User: The target is the Rieske iron-sulfur subunit of the cytochrome bc1 complex, and the binder is an antibody Fv.

Target sequence: MTSPTTRRTVLLATGGAAAALTVGCSQYGDGSSSSSKKSTNASAGQELSKTSDIPVGGGKIFADEKVVVTQPTKDDFKAFSAICTHQGCTVATVADGLIHCPCHQSEFRIADGSVARGPAPKPLPAEQITVVGGAIRLA

Starting Fv: VH: QVQLQESGPGLVKPSETLSLTCSVSGASMDDYDWIWIRQPAGKGLEWIGRFFIGAITRYNPSLRSRVTMSVDTSKNQFSLKLTSVTAADTAVYYCARSDPYNDAGGTFQYWGQGTLVTVSS VL: DIQMTQSPATLSASVGDRVSITCRASQSIQIFLAWYQQKPGKAPKLLIYKASSLHSGVPSRFSGSGSGSEFTLTISSLQPDDFAIYYCQQYLAYPFTFGQGTKVEIK

Predicted structure:
């Protein structure tokens, strides 16, 4: 799965060359069904964080939600599972462009969750978020 | 049997560069964290940095502008350079190894015996 | 940086005593705390990792407890070999940091 990388939620909402930015429904599919527009407020989730709380070149771990949110470059927000792929420990810190798991010192890149050093064998899975009006919400 | 041994000059003049080498026997350099730690006389321990082949080297921010770590795998050695030294850099310098595949990864299971470096004019 | 503070700085005790050393972190480090023993002229030796896990070859009279920001190393019956300086170390976040040490000496 590709990571969500936009300031606005655009879930496959690119028709033609004019990228159609779709404020997604809570279903988050941009193959949007022809009739889902009858829902008045289906896409809103609880606010996880403000964009201002996420350092540029860094990230923030939401341990209760098991999500890490990163901002590799200004206004480019990504999210990943905070569950280390080695033995299921929760990652604890983000520094120097890396997400760090303290159980065995695995490191993951903030840009795409890829393994920078093991023993973790696989990337952190991408998580879906929406970024609207300076608020970051779990999908 | 893993052994670590520090070597280098015991006396360094102020403003010069401190250079130390850690020789490793009984293990390859791959897949381990290689660490420098120092201890000023009568004081506690200070973590200097961590080297891991193929990963970003981590340095203590308090020393980052002056410190470099490197490895020579052909000699099974890793090294520390600290530039522009002052009397405050006088300490016993230890090299150490951490095994990230061990449950104790992030802690230091093997240490060299330490080498005193004195900064004096 | 996460600061580690140990107490007491010096502890005088007799062989057979139960002794405890505390270590406080300036913020939560969860369980990522290690304890080391250092004798004069020697490198430190790992005793405890992950707050309470005994390192291989360490006598069972050593134990660790705590989580979050407060931790304790306990020696249940002090032996002559245990007179040394003890350090805690956090490894949750870089830079890794140590406490200032607790000297355990003969009463």
């Amino acid at each position: 799965m590709t990571s969500p990388t936009t300031r606005r939620t655009v879930l496959l909402a690119t028709g033609g060359a004019a990228a159609a930015l779709t404020v997604g429904c809570s279903q988050y599919g941009d193959g949007s069904s022809s009739s889902s527009k009858k829902s008045t407020n289906a896409s809103a989730g609880q606010e996880l964080s403000k964009t201002s709380d996420i350092p540029v070149g860094g990230g923030k771990i939401f341990a209760d939600e098991k999500v890490v949110v990163t901002q590799p470059t200004k206004d480019d927000f990504k999210a990943f599972s905070a569950i280390c792929t080695h033995q299921g420990c929760t990652v604890a810190t983000v520094a120097d462009g890396l997400i760090h798991c303290p159980c065995h010192q695995s490191e993951f890149r903030i840009a795409d969750g890829s393994v920078a050093r093991g023993p973790a064998p696989k990337p952190l899975p991408a998580e879906q978020i929406t970024v609207v009006g300076g608020a970051i919400r779990l999908a | 049997q893993v052994q670590l041994q520090e070597s280098g000059p015991g006396l360094v003049k102020p403003s010069e560069t401190l250079s130390l080498t850690c020789s490793v026997s009984g293990a390859s350099m791959d897949d381990y964290d290689w660490i420098w730690i120092r201890q000023p006389a009568g004081k506690g321990l200070e973590w200097i940095g961590r080297f891991f082949i193929g990963a970003i080297t981590r340095y203590n921010p308090s020393l980052r502008s002056r410190v470099t770590m490197s490895v020579d795998t052909s000699k099974n050695q890793f090294s520390l350079k600290l530039t522009s030294v002052t009397a405050a850099d006088t300490a016993v310098y230890y090299c150490a190894r951490s095994d990230p595949y061990n449950d104790a990864g992030g802690t230091f299971q093997y240490w060299g015996q330490g080498t005193l470096v004195t900064v004096s004019s | 940086d996460i600061q580690m503070t140990q107490s007491p700085a010096t502890l005088s005790a007799s062989v057979g005593d139960r002794v405890s050393i505390t270590c406080r972190a300036s913020q939560s480090i969860q369980i990522f705390l290690a304890w080391y023993q250092q004798k004069p002229g020697k490198a430190p030796k790992l005793l405890i990792y992950k707050a309470s896990s005994l390192h291989s070859g360490v006598p069972s009279r050593f134990s660790g407890s705590g989580s979050g920001s407060e931790f304790t190393l306990t020696i249940s019956s002090l032996q002559p070999d245990d007179f040394a300086i003890y350090y805690c170390q956090q490894y949750l976040a870089y830079p890794f940091t140590f406490g200032q040490g607790t000297k355990v000496e003969i009463k």

Where is the site?

Reply: It spans strand residues such as A92, L98, H100, Q105 and E107, and loops carrying D96, P102 to H104, R117 and P119. Binder residues are always marked VH or VL, numbered sequentially along each chain; unmarked residues are the target's. The structures and changes in binding described here all come from computation, not experiment.

User: The first round makes VL F32->L in CDR-L1 and VL L92->W in CDR-L3. The phenylalanine rests on P102 and C103, while the leucine touches A92 and P102 and hydrogen-bonds to H100 through its backbone. How does it compare with the start?

Reply: It is far inferior by the score, and no reliable pose emerges. Shrinking one side chain and enlarging the other may spoil their shared fit around P102.

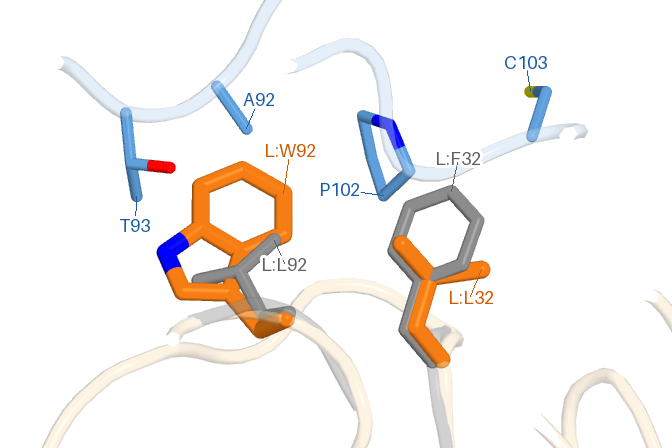
VL F32->L and VL L92->W laid onto the earlier pose, with old side chains gray, new ones orange, and target residues A92, T93, P102 and C103 blue. In every panel, a dashed line is a polar contact in that particular model; a bond that most other predictions lack is treated as absent in the text.

User: What about VH R58->N with VL Y91->D? The CDR-H2 arginine forms salt bridges with D96 and E107; the tyrosine grazes H100, P102 and Q105.

Reply: By the score this is much inferior, and its placement is uncertain. Asparagine cannot form salt bridges, a plausible cost beside two acids, though the new aspartate may contribute.

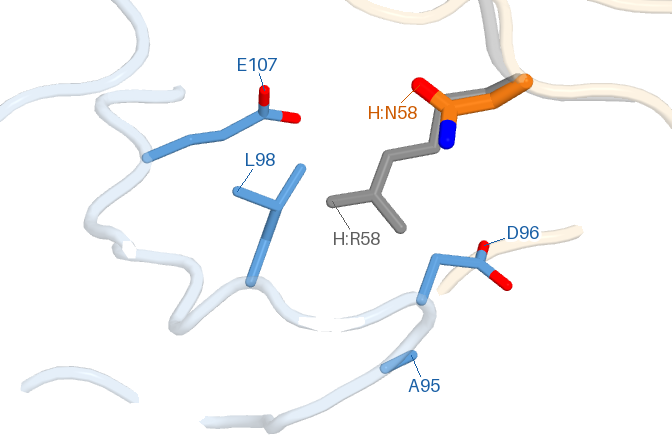
VH R58->N laid onto the earlier pose near D96, L98 and E107.

User: Next come VH F52->R, VH P100->Y, VH Y101->G and VH Q109->E. The first two old residues lie against R117, the tyrosine against P119, and the glutamine has no lasting contact.

Reply: The variant is inferior by a wide margin, with no dependable pose. Arginine could repel R117 and glycine could loosen CDR-H3, but the four effects cannot be separated.

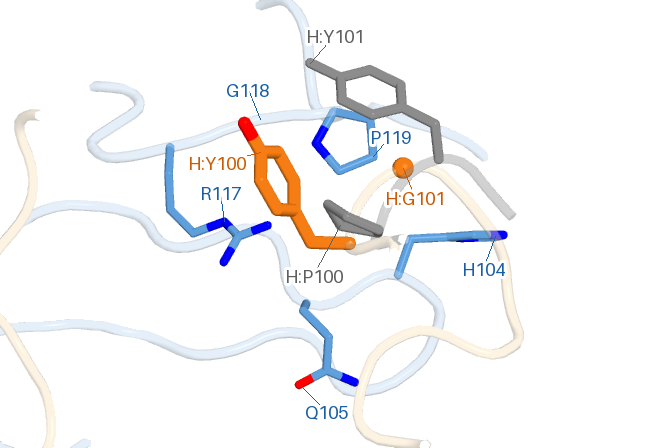
VH P100->Y and VH Y101->G laid onto the earlier pose near R117, G118 and P119.

User: And VH Y101->E with VH G105->A, both in CDR-H3? The tyrosine covers P119, and the glycine skims P102, C103 and Q105.

Reply: This pair is superior by the score, and both replacements enter the incumbent, the best design so far. VH A105 sits against H104, while VH E101 lightly meets H86, H104 and P119. The added methyl may fill a small gap and steady the loop, though neither replacement is tested alone.

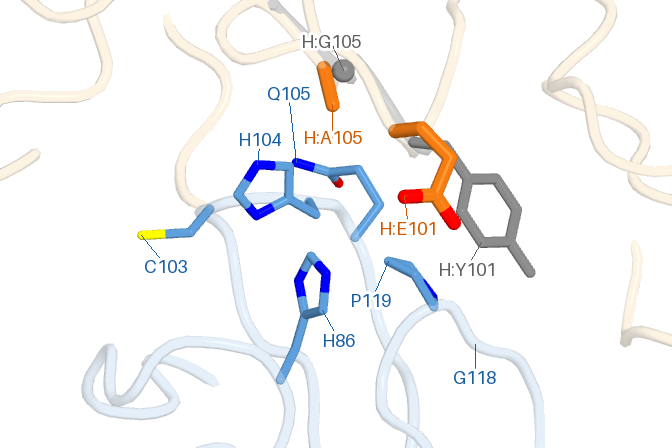
VH G105->A and VH Y101->E near H86, H104 and P119.

User: Now take VH R50->K and VH G106->S. The arginine pairs with E107 but lies near the like charge of R117; the glycine brushes Q105.

Reply: The score puts it far below the incumbent. VH S106 and VL Y94 gain hydrogen bonds to Q105, but VH K50 loses the E107 bridge while staying near R117. Lysine apparently keeps arginine's drawback without its benefit, and serine may also strain the loop.

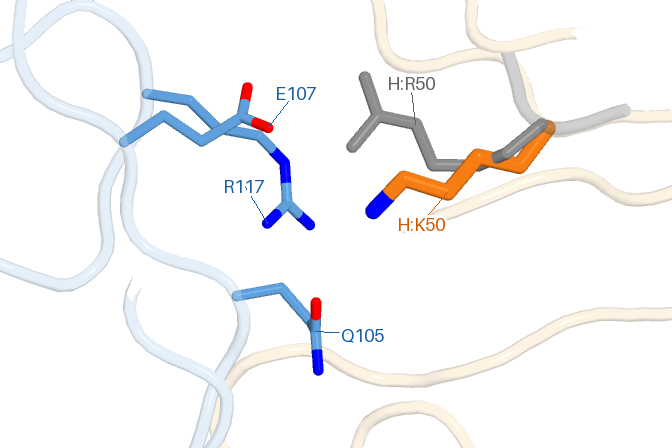
VH R50->K beside Q105, E107 and R117.

User: Suppose VH R50->N replaces that E107 partner instead, and VH E101->Y restores tyrosine where glutamate skirts H86, H104 and P119.

Reply: That is inferior by the score. The tyrosine returns to P119, but VH N50 finds no stable partner. Both replacements at VH 50 give up the E107 bridge, which suggests it matters, although reverting the glutamate could also cost something.

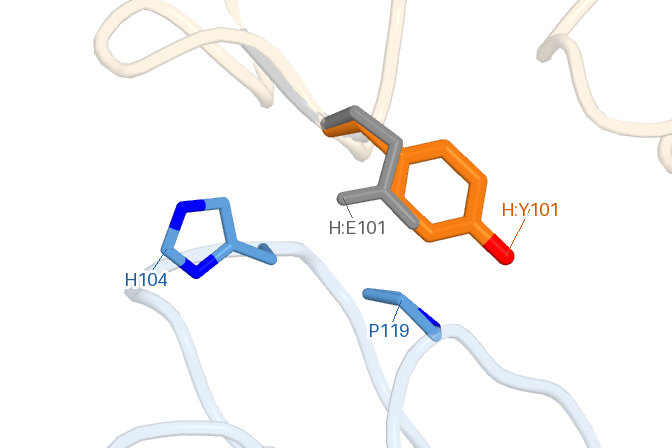
VH E101->Y near H104 and P119, with the old binder laid onto the new pose.

User: How do VH F52->H and VH N102->S fare? The phenylalanine leans on R117, and the asparagine only just reaches H104.

Reply: They make an inferior design. Both new residues keep the same partners, so the contacts do not explain it. Histidine may offer arginine a poorer face to lie on.

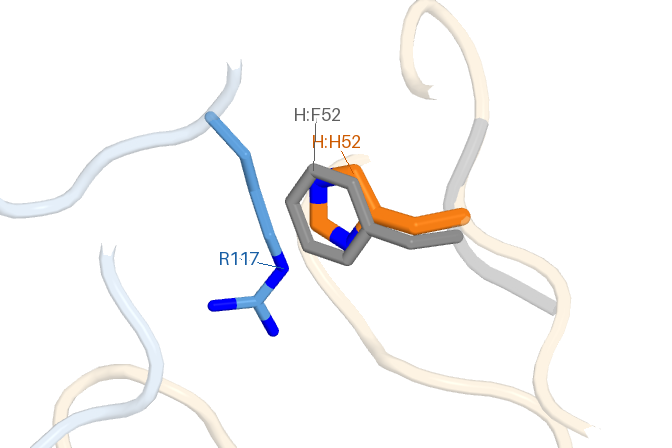
VH F52->H beside R117.

User: Another round combines VH F52->Y, VH P100->L, VL F32->Y and VL Y94->S. The old VH residues touch R117, VL F32 touches P102 and C103, and VL Y94 lies on H100.

Reply: By the score, the result is greatly inferior. The new tyrosines keep the old partners, but VH L100 moves to Q105 and VL S94 loses H100. Those two departures are plausible causes, since serine in particular has little surface to set against a histidine ring.

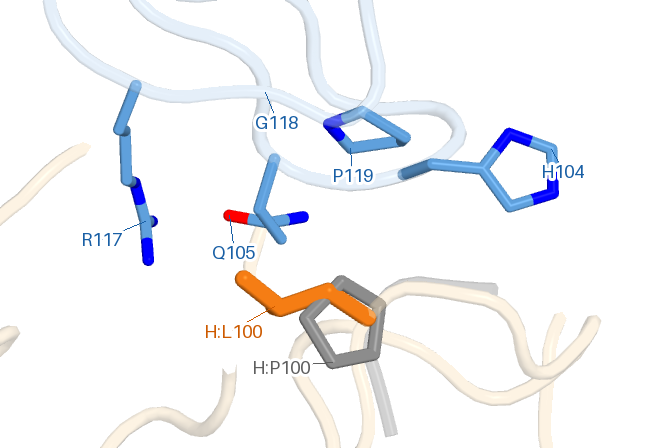
VH P100->L among H104, Q105, R117 and P119.

User: What follows from VH D33->Y and VH G106->Y? The CDR-H1 aspartate forms a salt bridge with R117, and the glycine lies at the edge of Q105.

Reply: A far inferior score, and no trustworthy pose. A charge pair is removed and two large rings are added, so crowding is a reasonable guess.

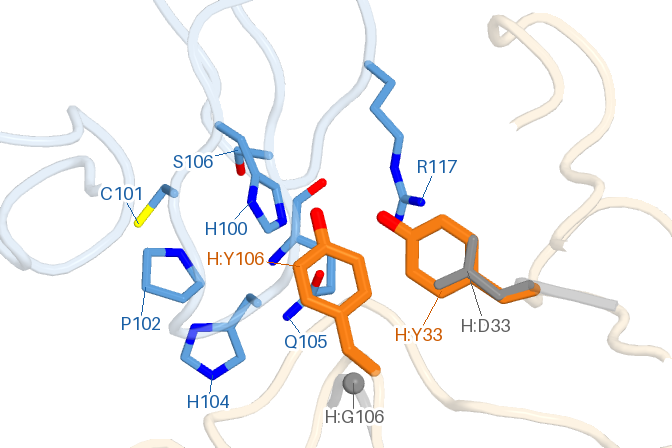
VH G106->Y and VH D33->Y laid onto the earlier pose near H104, Q105 and R117.

User: Then consider VH D33->I with VH F52->W, replacing both the acid and the ring that hold R117.

Reply: It comes out inferior. VH I33 touches Q105, and VH W52 spreads over Q105, R117 and G118. Hydrogen bonds appear from the backbones of VH I53 and VH N102 to R117 and H104 respectively, and from VL Y94 to Q105, while VH R50 is no longer close to R117. However, the R117 salt bridge and the VL L92 bond to H100 disappear, which seems to outweigh those gains.

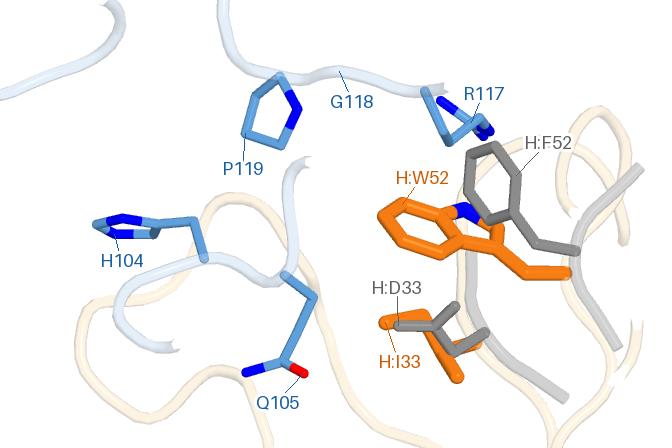
VH F52->W and VH D33->I near Q105, R117 and G118.

User: What about VH P100->A and VH N102->T? The proline presses against R117, and the asparagine grazes H104.

Reply: The score rates this superior, so both are carried forward. The new residues make only light contacts, VH A100 with H104, R117 and P119, and VH T102 with C103 and H104. Elsewhere, VH D103 gains a hydrogen bond to H104 and VH R58 settles on L98. The benefit may be indirect, through a better-seated CDR-H3.

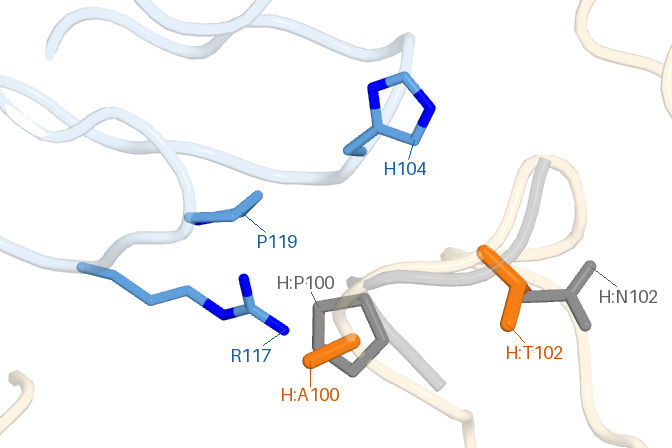
VH P100->A and VH N102->T near H104, R117 and P119.

User: Next are VH I56->V, VL Y91->T, VL L92->F and VL F96->K. The isoleucine touches L98, and the tyrosine skims H100, P102 and Q105. The leucine meets A92, P102 and, by its backbone, H100, which the phenylalanine also touches.

Reply: Together they are superior by the score and become the incumbent. VL K96 and the VL T91 backbone both hydrogen-bond to Q105. VL F92 keeps the leucine's contacts and adds T93, and VL K50 now lies on C103 and bonds to its backbone. VH V56 hardly reaches L98. Polar partners for the Q105 amide and a broader cover near P102 probably help, but the credit belongs to the set.

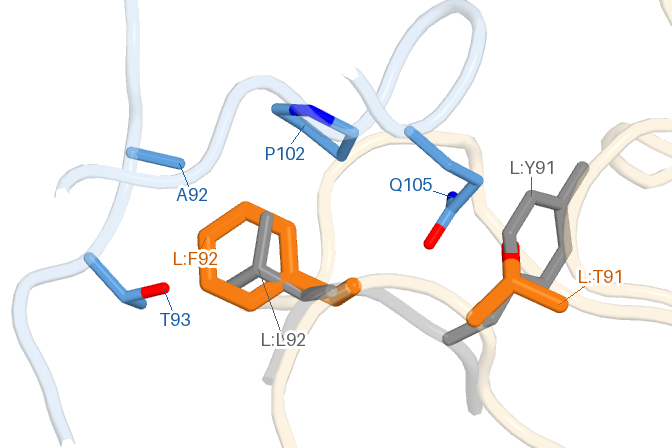
VL L92->F and VL Y91->T near A92, T93, P102 and Q105.

User: And VH F52->D, VH T102->Y, VL F32->I and VL F92->T? In that order, the old residues lie on R117, brush C103 and H104, cover P102 and C103, and span A92, T93 and P102 with a backbone bond to H100.

Reply: This is much inferior, and the pose shifts. VH D52 forms salt bridges with R117 and R8, while VH Y102 and VL I32 keep the old partners. VL T92 gives up A92 and T93, VL K50 loses C103, and VH E101 loses contact with P119. New charge pairs apparently cannot make up for the lost fit.

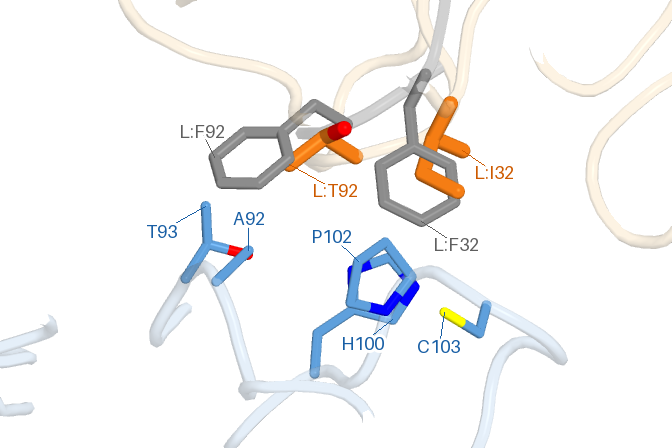
VL F92->T and VL F32->I near A92, T93, P102 and C103.

User: Take VH G54->F, VH D103->Y, VH A105->T and VL F92->I. The glycine grazes A116, the aspartate bonds to H104, the alanine sits against H104, and the phenylalanine covers A92, T93 and P102.

Reply: By the score it is far inferior, and the model cannot place it with confidence. Enlarging both residues at H104 may crowd it, though any of the four could be responsible.

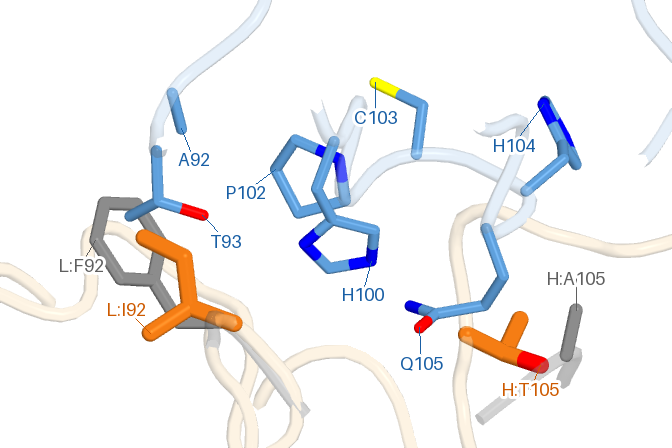
VL F92->I and VH A105->T laid onto the earlier pose near A92, P102 and H104.

User: What of VH D33->S, VH A100->V, VL F32->Y and VL K96->R? The aspartate pairs with R117, the alanine skirts H104, R117 and P119, the phenylalanine covers P102 and C103, and the lysine bonds to Q105.

Reply: The outcome is greatly inferior, with the pose unresolved. Serine cannot supply the charge for R117, and the other three add bulk where room may be scarce.

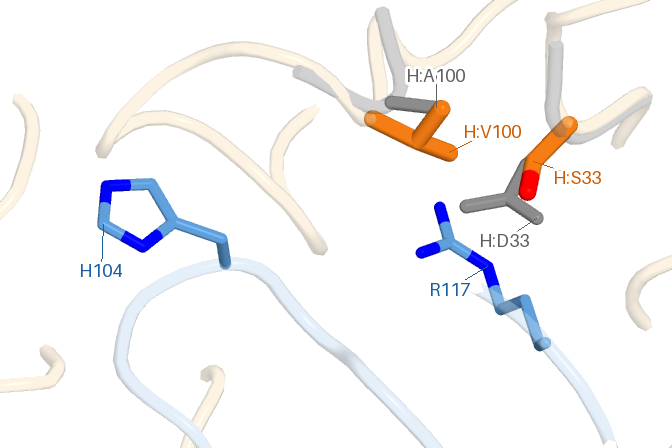
VH A100->V and VH D33->S laid onto the earlier pose near H104 and R117.

User: How about VH A100->Y with VL F32->Y, again replacing the alanine near R117 and the ring over P102 and C103?

Reply: It is inferior by a large margin. VH Y100 lies along R117, G118 and P119, and VL Y32 keeps both partners, so the contacts give no clear cause. Every variant with a larger residue at VH 100, or a replacement at VL 32, scores poorly, hinting at tight fits, though none isolates either position.

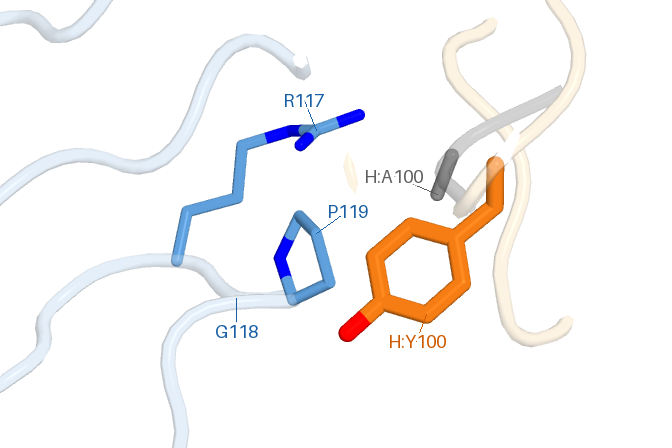
VH A100->Y beside R117, G118 and P119.

User: Which design is best overall?

Reply: The incumbent from round twelve, which carries VH I56->V, VH P100->A, VH Y101->E, VH N102->T, VH G105->A, VL Y91->T, VL L92->F and VL F96->K. It is far superior to the start by the score, and its interface is predicted with confidence.

Its sequence: VH: QVQLQESGPGLVKPSETLSLTCSVSGASMDDYDWIWIRQPAGKGLEWIGRFFIGAVTRYNPSLRSRVTMSVDTSKNQFSLKLTSVTAADTAVYYCARSDAETDAAGTFQYWGQGTLVTVSS VL: DIQMTQSPATLSASVGDRVSITCRASQSIQIFLAWYQQKPGKAPKLLIYKASSLHSGVPSRFSGSGSGSEFTLTISSLQPDDFAIYYCQQTFAYPKTFGQGTKVEIK

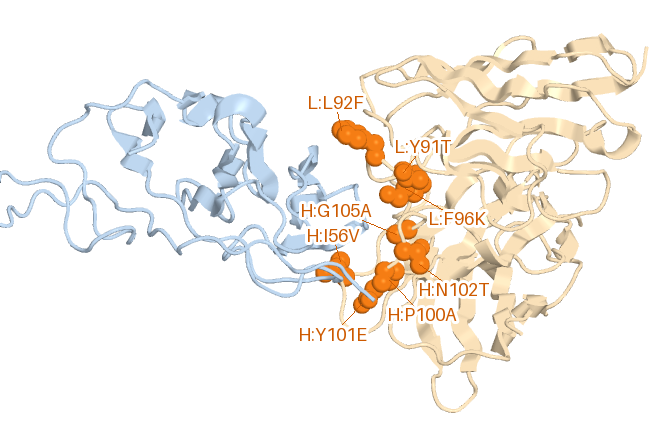
The whole final complex, with the target pale blue, the binder pale orange, and side chains that differ from the start as orange spheres.

User: So what does this target want from a binder?

Reply: The predictions favor matched charges: VH D33 for R117, and arginines at VH 50, 58 and 64 for the acidic D96 and E107. They favor phenylalanine at VH 52 against R117 and at VL 32 and 92 around P102, with VL Y94 on H100. Polar groups suit the rest: VL K96 and the VL T91 backbone for Q105, VH D103 for H104, and VL K50 for the C103 backbone. In CDR-H3, they prefer small residues, with alanine at VH 100 and 105 and glycine at VH 106.

Because the replacements come in groups, these preferences are inferences. The predictions argue against breaking the original salt bridges, adding bulk at those small CDR-H3 positions, and assuming that a similar side chain or an extra contact will improve the design.